Nanobody mutants against a Paenibacillus PAS domain S-box-containing protein

The target was a PAS domain S-box-containing protein from Paenibacillus.

Target sequence: MAVRRETIGQVGMNLVWKQEWRPQGENIRASRTNGLPDSRLAAYMDYHPDAIVLLNREGIMLRVNRTFETMFGYTRAEVENKLAYECPVIPPSELPGVAERHARALNGEVVAGVETVRIAKDGRRIDVVVTVRPLVRGDDGVDIWISEFRDVTWQRH

Starting nanobody, numbered sequentially along the chain: QVQLVESGGGLVQAGGSLRLSCAASERTDRILYMGWFRQAPGKEREFVAAIIWSNGYTDYADSVKGRFTISRDNNKNTISLQMNSLKPEDTAVYYCAALLPGFGSTDPDNIHHWGQGTQVTVSS

Modelled complex:
């Protein structure tokens, strides 16, 4: 199993703070997050034990956290601003479920506790519990939703 | 609305072969994947094989690896499934599937499309 190395040249792109994004481990600029400093929100995401992905209506991965990188072996630079449906983390067998949860989340539903499978960059099968929830609403419904992944591989064996 | 039309099902003896085909009714460069699922009586629908449109990557269920081959037909939104060394366990209704970008759709049938199914029966 290959040891994953940190990728140099990572480019951070954020939905609302594109110009100020920094690579993992650097200071994160303050943002207008209703009184919480942006550094505290970023720390919450990066120290969260579950992998987190923020997505827009089209299914573009806008942001992933540190746990996503360690769990799946892909850097933020490799996955951000790419279509989730084409991401190799999702095996084709699981795409119908992903599409269904995507549509329900855009419809405003929280879809919690779904057992499914993802594939890490090194080929490891990772059994996950997925929760999908709306995050930001626009004029035409949900604009941004969040997917959270809890690794349960050891529990399955 | 994409329509998927399967063909090539039928009755075959164990050890035999069949070739399934599926055509998408619309020309589109928006297909993300096409593939096959199957459902035996009293069982859940299960994945069989798929091909990712952007890079040609193929994937197979463990139960069919080495026996089934999925391919794309030139100049068409069409896939085929060559099924060799068929076993009675392969008896099922085979459904073509396609994934297109949702473009903000809240109806999953506008994102992940299913065909009507074609019966494959493998006799011992």

Every structure described here, and every gain, loss or neutral effect, was a computational estimate rather than a measurement.

The first mutant combined Leu99 to Tyr, Gly104 to Glu and His112 to Leu in the nanobody's CDR3, and was superior to the starting design by the score. Tyr99 kept the contact with target Leu95 and exchanged packing against target Tyr85 for a hydrogen bond to target His102. Where His112 had touched only target Pro96, Leu112 also reached Leu95 and Ala99, a nonpolar helical patch suited to an aliphatic side chain. Glu104 lost the glycine's backbone hydrogen bond to target Arg57. The nanobody also shifted, bringing its Tyr33 against target Ile90 and Pro92. No single edit could be credited, and all three entered the baseline.

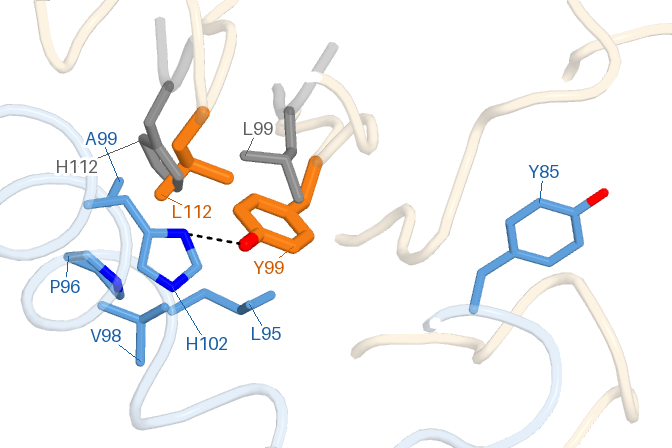
Leu99 to Tyr and His112 to Leu, with old side chains in gray, new ones in orange, and target residues including Tyr85, Leu95, Pro96, Ala99 and His102 in blue. Only one of the repeated predictions is pictured each time, with dashes for its possible hydrogen bonds; only those that persist from model to model count as bonds in the text.

With Tyr33 to Pro in CDR1 and Pro108 to Ser and Asn110 to Ile in CDR3, predicted binding was far weaker. The mutant could not be placed reliably on the target. In the baseline, Tyr33 had hydrogen-bonded to the backbone of target Ile90 and lain against Ile90, Pro92 and Leu95. Nanobody Pro108 had rested on target Glu100 and Ala103, while Asn110 had no stable partner. Losing either packing group could have mattered, as could adding or removing a proline in a loop.

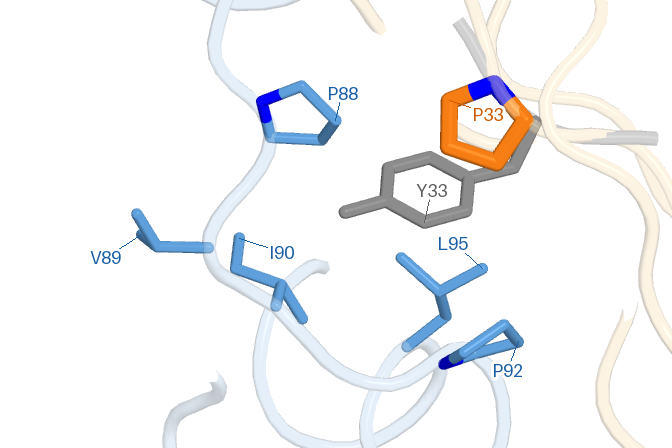
Tyr33 to Pro, overlaid on the baseline pose near target Ile90, Pro92 and Leu95.

A mutant carrying Ile52 to Ser in CDR2 with Thr106 to Asp and Leu112 to Pro in CDR3 was far inferior by the score. No dependable binding arrangement emerged. Ile52 had touched target Pro88, Thr106 had met target Leu106 and Asn107, and Leu112 had covered target Leu95, Pro96 and Ala99. The edits reduced nonpolar surface at three contact points, and proline may also have distorted CDR3, but their effects could not be separated.

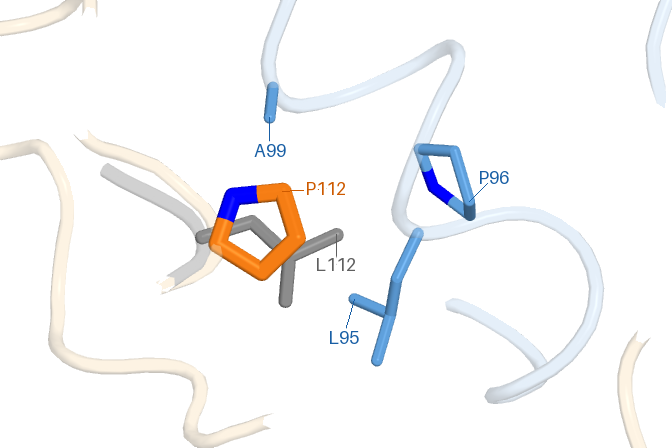
Leu112 to Pro, overlaid on the baseline pose beside target Leu95, Pro96 and Ala99.

Tyr33 to Arg, made alone, left predicted binding far weaker. The modelled complex again had no trustworthy orientation. A flexible, charged side chain was probably a poor substitute for an aromatic ring on the nonpolar surface of target Ile90, Pro92 and Leu95. The baseline kept its tyrosine.

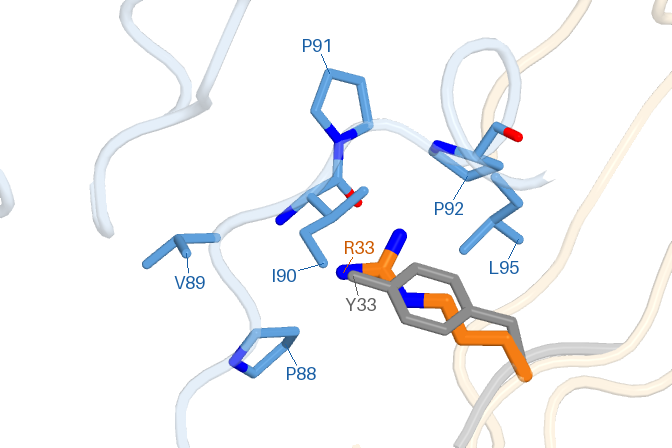
Tyr33 to Arg, superimposed on the baseline pose with target Pro88 through Pro92 and Leu95.

Tyr99 to Ile in CDR3 made predicted binding far stronger. The tyrosine had touched target Leu95 and hydrogen-bonded to His102. Isoleucine gave up that bond but packed against target Tyr85, Leu95, Pro96 and Ala99. The nanobody shifted, so that its Leu32 met target Leu83, and its Tyr33 reached target Pro96 and moved its hydrogen bond from the backbone of target Ile90 to that of Pro92. A compact, branched hydrophobe apparently fitted this patch well enough to outweigh the lost polar contact. Ile99 joined the baseline.

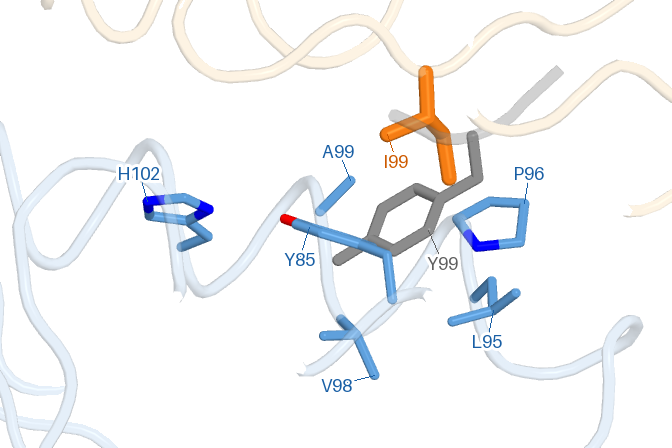
Tyr99 to Ile among target Tyr85, Leu95, Pro96, Ala99 and His102.

Ile52 to Val and Ser54 to Ala in CDR2, together with Thr106 to Glu, were about level with the baseline by the score. Ile52 had rested on target Pro92, whereas the shorter valine only grazed Tyr85, Pro92 and Leu95. Ala54 replaced a hydrogen bond to target Glu86 with simple packing, and Glu106 lost the threonine's hydrogen bond and packing with target Arg57. Nanobody Phe47 regained contact with target Pro92. Either the two hydrogen bonds contributed little or the changes offset one another. None of the edits was retained.

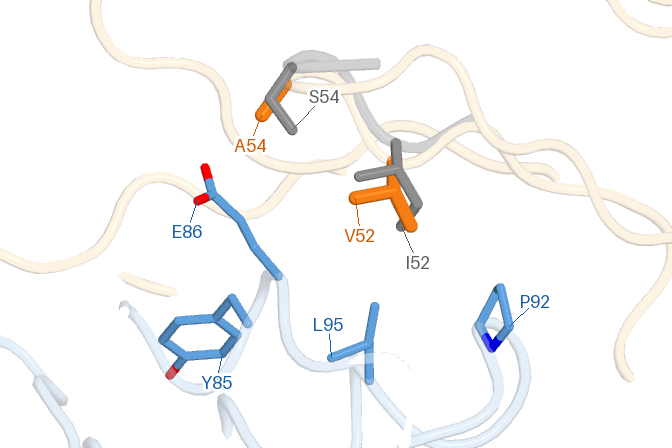
Ile52 to Val and Ser54 to Ala with target Tyr85, Glu86, Pro92 and Leu95.

The Leu112 to Tyr mutant was far inferior by the score. Leucine had sat against target Pro96 and Ala99, but tyrosine merely brushed target Leu95. The nanobody moved, separating its Leu32 from target Leu83 and its Phe37 from target Pro96, and breaking the hydrogen bond from its Tyr33 to target Pro92. The ring was probably too bulky for the space beside the helix.

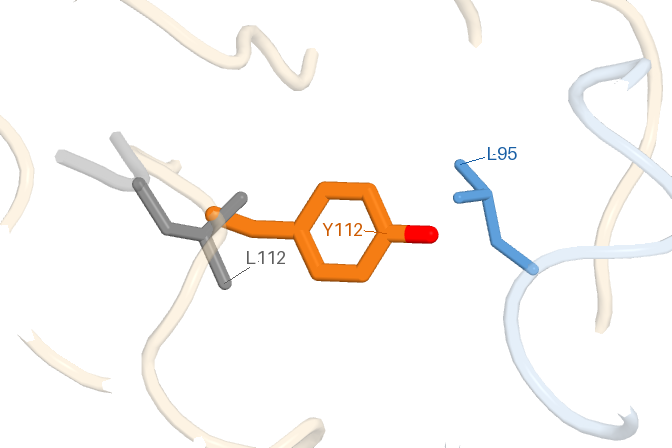
Leu112 to Tyr near target Leu95, with the baseline nanobody overlaid on the mutant pose.

After Ala50 to Val in CDR2, predicted binding was much weaker. Alanine had only skimmed target Pro92, and valine packed against it. However, nanobody Tyr33 lost both its hydrogen bond and its packing with that proline, and nanobody Ile52 lost contact with it too. The added methyl groups seemed to gain one contact by keeping Pro92 away from more useful partners.

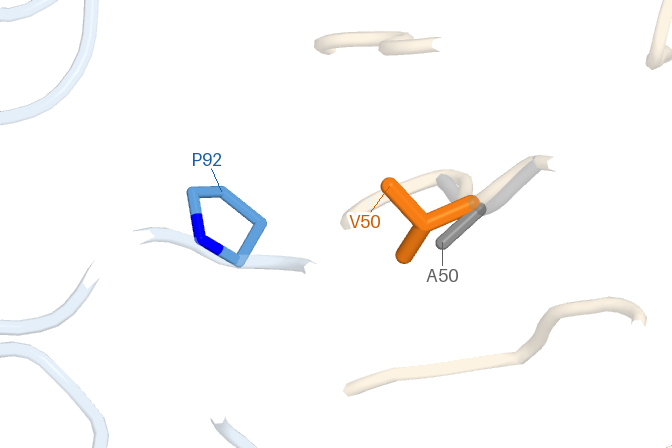
Ala50 to Val beside target Pro92, with the baseline nanobody overlaid on the mutant pose.

Ala50 to Tyr gave a mutant far inferior to the baseline by the score. Tyrosine also lay against target Pro92, and nanobody Ile52 again lost its contact there. With both a branched and an aromatic replacement faring poorly, position 50 appeared to need a small residue that left room for the proline. Ala50 stayed.

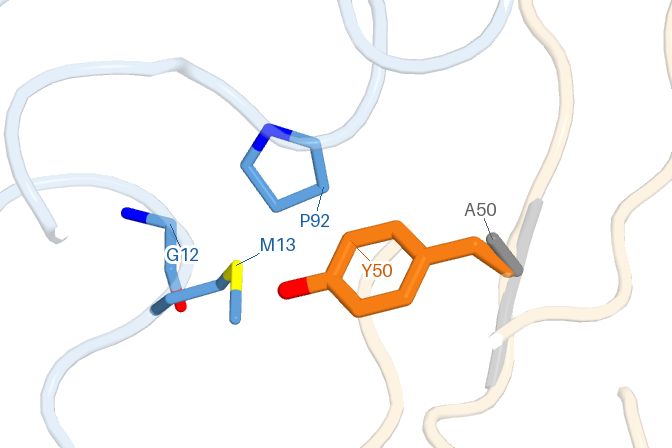
Ala50 to Tyr with target Gly12, Met13 and Pro92, the baseline nanobody superimposed on the mutant pose.

Changing Tyr33 to His made predicted binding far weaker. Histidine nevertheless kept the hydrogen bond to the backbone of target Pro92 and the packing against Pro92, Leu95 and Pro96. Elsewhere, nanobody Arg30 gained a salt bridge to target Glu86 and nanobody Phe103 met target Tyr85 and His102, while nanobody Pro101, Thr106 and Pro108 lost packing with target Tyr85, Arg57 and Leu106, respectively. These exchanges did not clearly explain so large a decline, though tyrosine's larger, less polar ring may have covered the patch better.

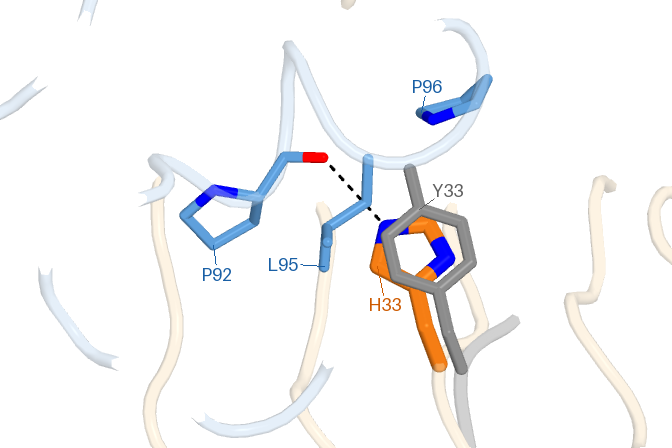
Tyr33 to His with target Pro92, Leu95 and Pro96.

Pro101 to Leu in CDR3 was superior to the baseline by the score. Proline had touched target Tyr85, while leucine reached target Glu58 and Leu83. Nanobody Arg30 formed a salt bridge with that same glutamate, and nanobody Phe47 and Ser54 gained packing against target Pro92 and Glu86, respectively. The longer hydrophobic side chain plausibly suited target Leu83, and releasing the proline's backbone constraint may have helped the loop settle. Leu101 was carried into the baseline.

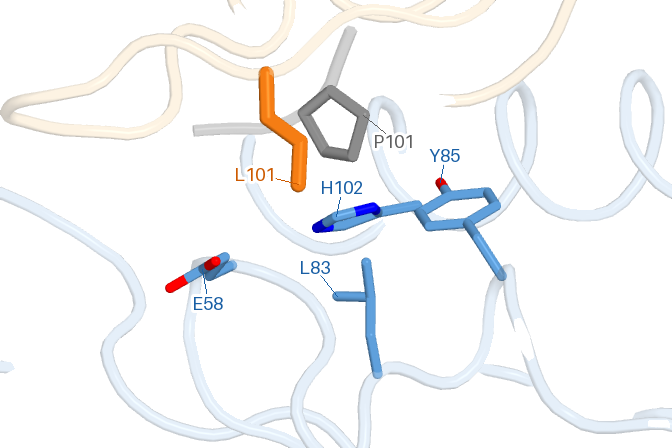
Pro101 to Leu among target Glu58, Leu83, Tyr85 and His102.

Leu112 to Ile left predicted binding essentially unchanged. Both isomers lay against target Pro96, Ala99 and Glu100, suggesting that moderate size and aliphatic character mattered more here than the position of the branch. The baseline kept leucine.

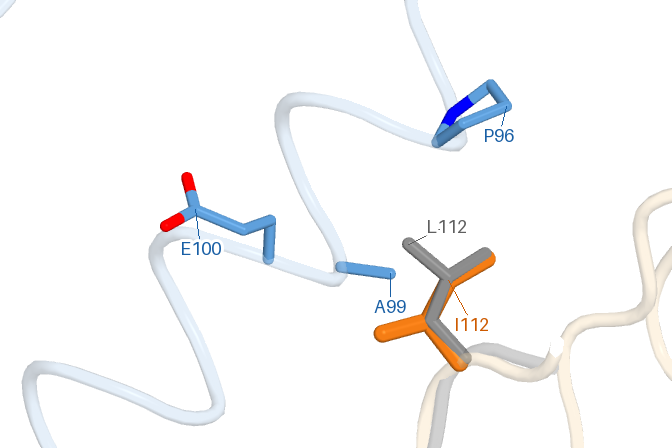
Leu112 to Ile beside target Pro96, Ala99 and Glu100.

The Tyr57 to Thr mutant, altered in CDR2, was comparable to the baseline by the score. Tyrosine had leaned on target Pro92, while threonine found no lasting partner, and nanobody Arg30 gained a salt bridge to target Glu86. The ring at position 57 seemed dispensable, unless the new salt bridge compensated for it. The edit was not adopted.

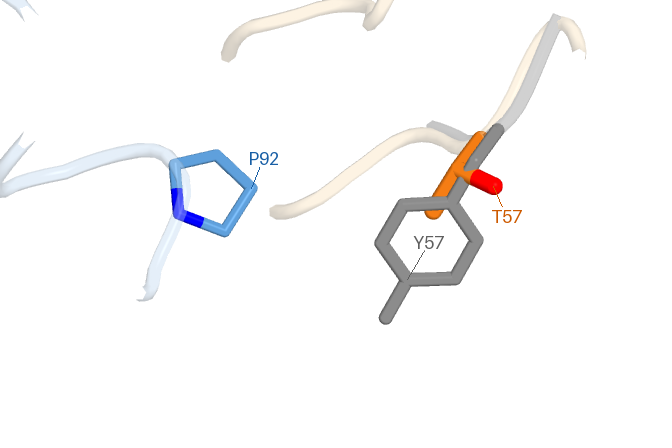
Tyr57 to Thr near target Pro92.

With Arg30 to Tyr in CDR1 and Leu101 to Phe and Ile111 to Thr in CDR3, predicted binding became far weaker. Tyr30 lost the salt bridge to target Glu58, although Phe101 still touched target Glu58 and Leu83. Ile111 had packed along target Ala99, His102 and Ala103, whereas threonine made only glancing contact with target Tyr85 and Ala99. The pose shifted, and nanobody Thr106 came away from target Arg57. A smaller, polar residue facing the helix was a plausible cause, but it was not tested alone.

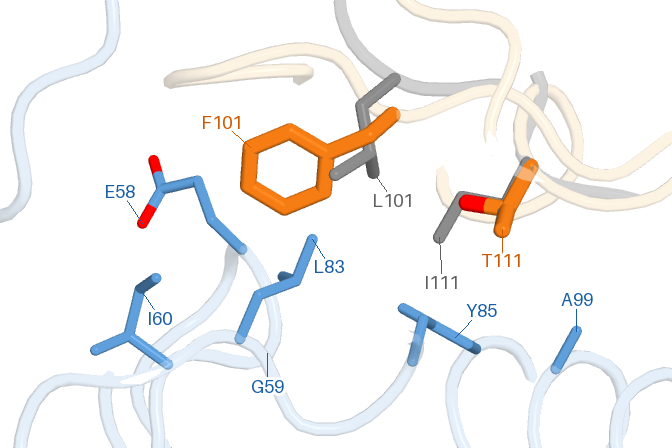
Leu101 to Phe and Ile111 to Thr near target Glu58, Leu83, Tyr85 and Ala99, with the baseline nanobody overlaid on the mutant pose.

Tyr33 to Gln was far inferior by the score. The prediction settled on no reliable complex. Glutamine could in principle have donated a hydrogen bond to the backbone of target Pro92, but it had no ring to spread across Pro92, Leu95 and Pro96. Together with the arginine and histidine results, this suggested that hydrogen bonding alone could not replace tyrosine's broad aromatic face.

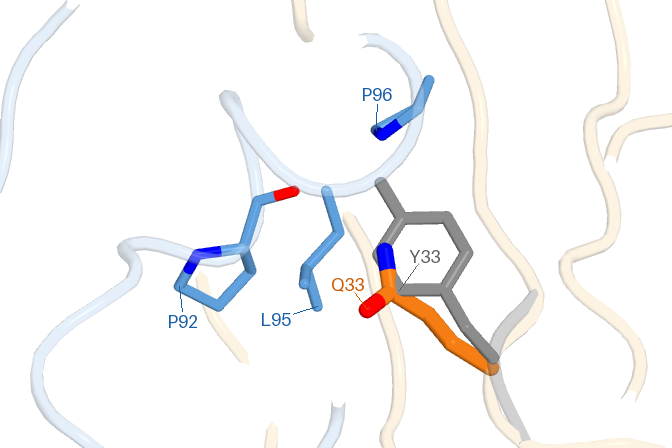
Tyr33 to Gln, overlaid on the baseline pose with target Pro92, Leu95 and Pro96.

For Ile111 to Leu, predicted binding stayed about the same. Leucine preserved the contacts with target Ala99, His102 and Ala103, so this stretch of helix appeared to accept either aliphatic shape. Isoleucine remained in the baseline.

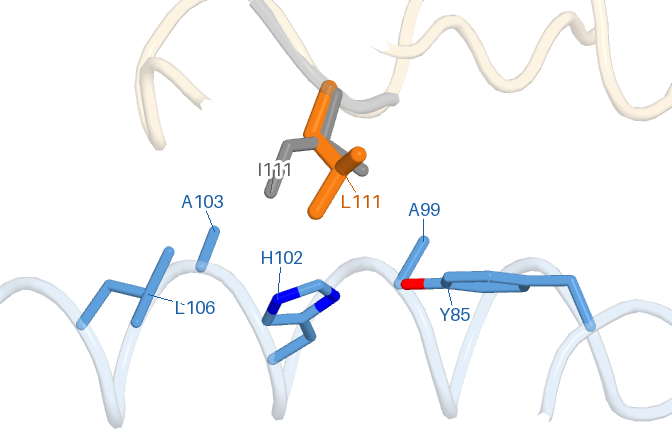
Ile111 to Leu among target Tyr85, Ala99, His102, Ala103 and Leu106.

Arg30 to Lys, Asp109 to Trp and Leu112 to Ile together made a mutant that was inferior by the score. Despite its positive charge, Lys30 did not keep the salt bridge to target Glu58. In CDR3, Asp109 had scarcely reached target Asn107, while tryptophan lay against target Ala103 and Arg104. Nanobody Phe103 gained contact with target Glu58, but nanobody Thr106 lost its hold on target Arg57 and Leu106. Ile112 kept the leucine's contacts and had been neutral alone, so the cost probably came from one or both of the other edits.

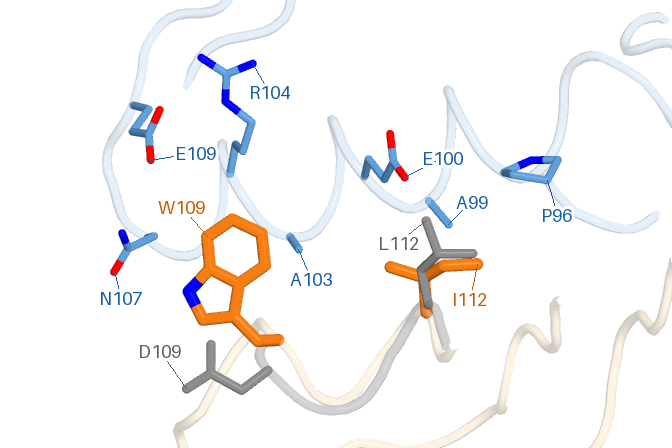
Leu112 to Ile and Asp109 to Trp with target Pro96, Ala99, Glu100, Ala103, Arg104 and Asn107.

Ile52 to Phe produced no appreciable change in predicted binding. The ring kept the contact with target Pro92 and added Leu95, while nanobody Leu32 and Leu101 gained target Glu86 and Tyr85, respectively. In exchange, nanobody Arg30 lost its salt bridge, and nanobody Ser54 and Tyr57 lost packing with target Glu86 and Pro92. The gains and losses apparently balanced, and the baseline stood.

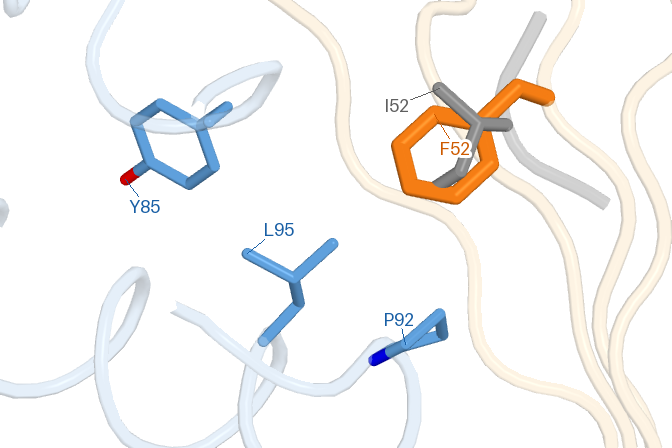
Ile52 to Phe beside target Tyr85, Pro92 and Leu95.

The best design overall was the baseline established by Pro101 to Leu. It differed from the starting nanobody by Leu99 to Ile, Pro101 to Leu, Gly104 to Glu and His112 to Leu, was far superior to it by the score, and had a confidently predicted interface.

Final nanobody: QVQLVESGGGLVQAGGSLRLSCAASERTDRILYMGWFRQAPGKEREFVAAIIWSNGYTDYADSVKGRFTISRDNNKNTISLQMNSLKPEDTAVYYCAAILLGFESTDPDNILHWGQGTQVTVSS

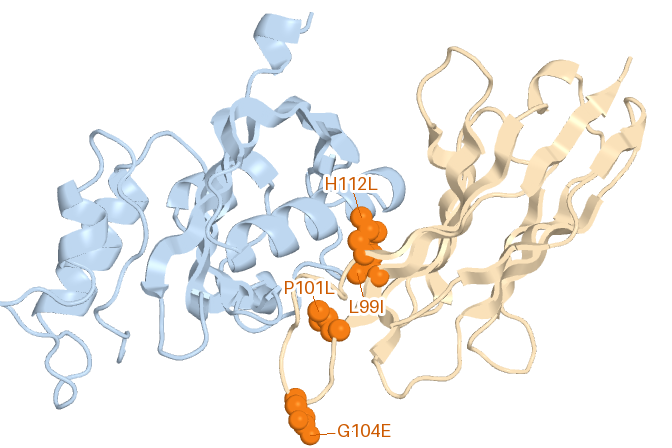
The whole final complex, with the target in pale blue, the nanobody in pale orange and the side chains that differ from the start as orange spheres.

The predictions favored a binder that covered the target's helical surface from Pro92 to Ala103 with closely fitting, mostly nonpolar side chains. Nanobody Tyr33 was central, bonding to the backbone of target Pro92 and covering Pro92, Leu95 and Pro96, and no tested replacement came close. Framework residues Phe37, Phe47 and Trp114 flanked the same prolines but were never varied. In CDR3, medium-sized aliphatic residues were preferred: Ile at 99 against target Tyr85, Leu95 and Ala99, Leu at 101 against target Glu58 and Leu83, and either Ile or Leu at 111 and 112 along the helix.

Nanobody positions 52 and 57 tolerated some change. The polar contacts of nanobody Arg30, Ser54 and Thr106 each disappeared in a mutant with little net effect, and the contribution of Glu104 was never isolated. The predictions argued against replacing Tyr33, enlarging Ala50, or putting tyrosine at 99 or 112 in place of the favored aliphatic residues. Less certainly, because these edits came only in combinations, they also disfavored proline at 112 and small polar residues at 52, 108 and 111.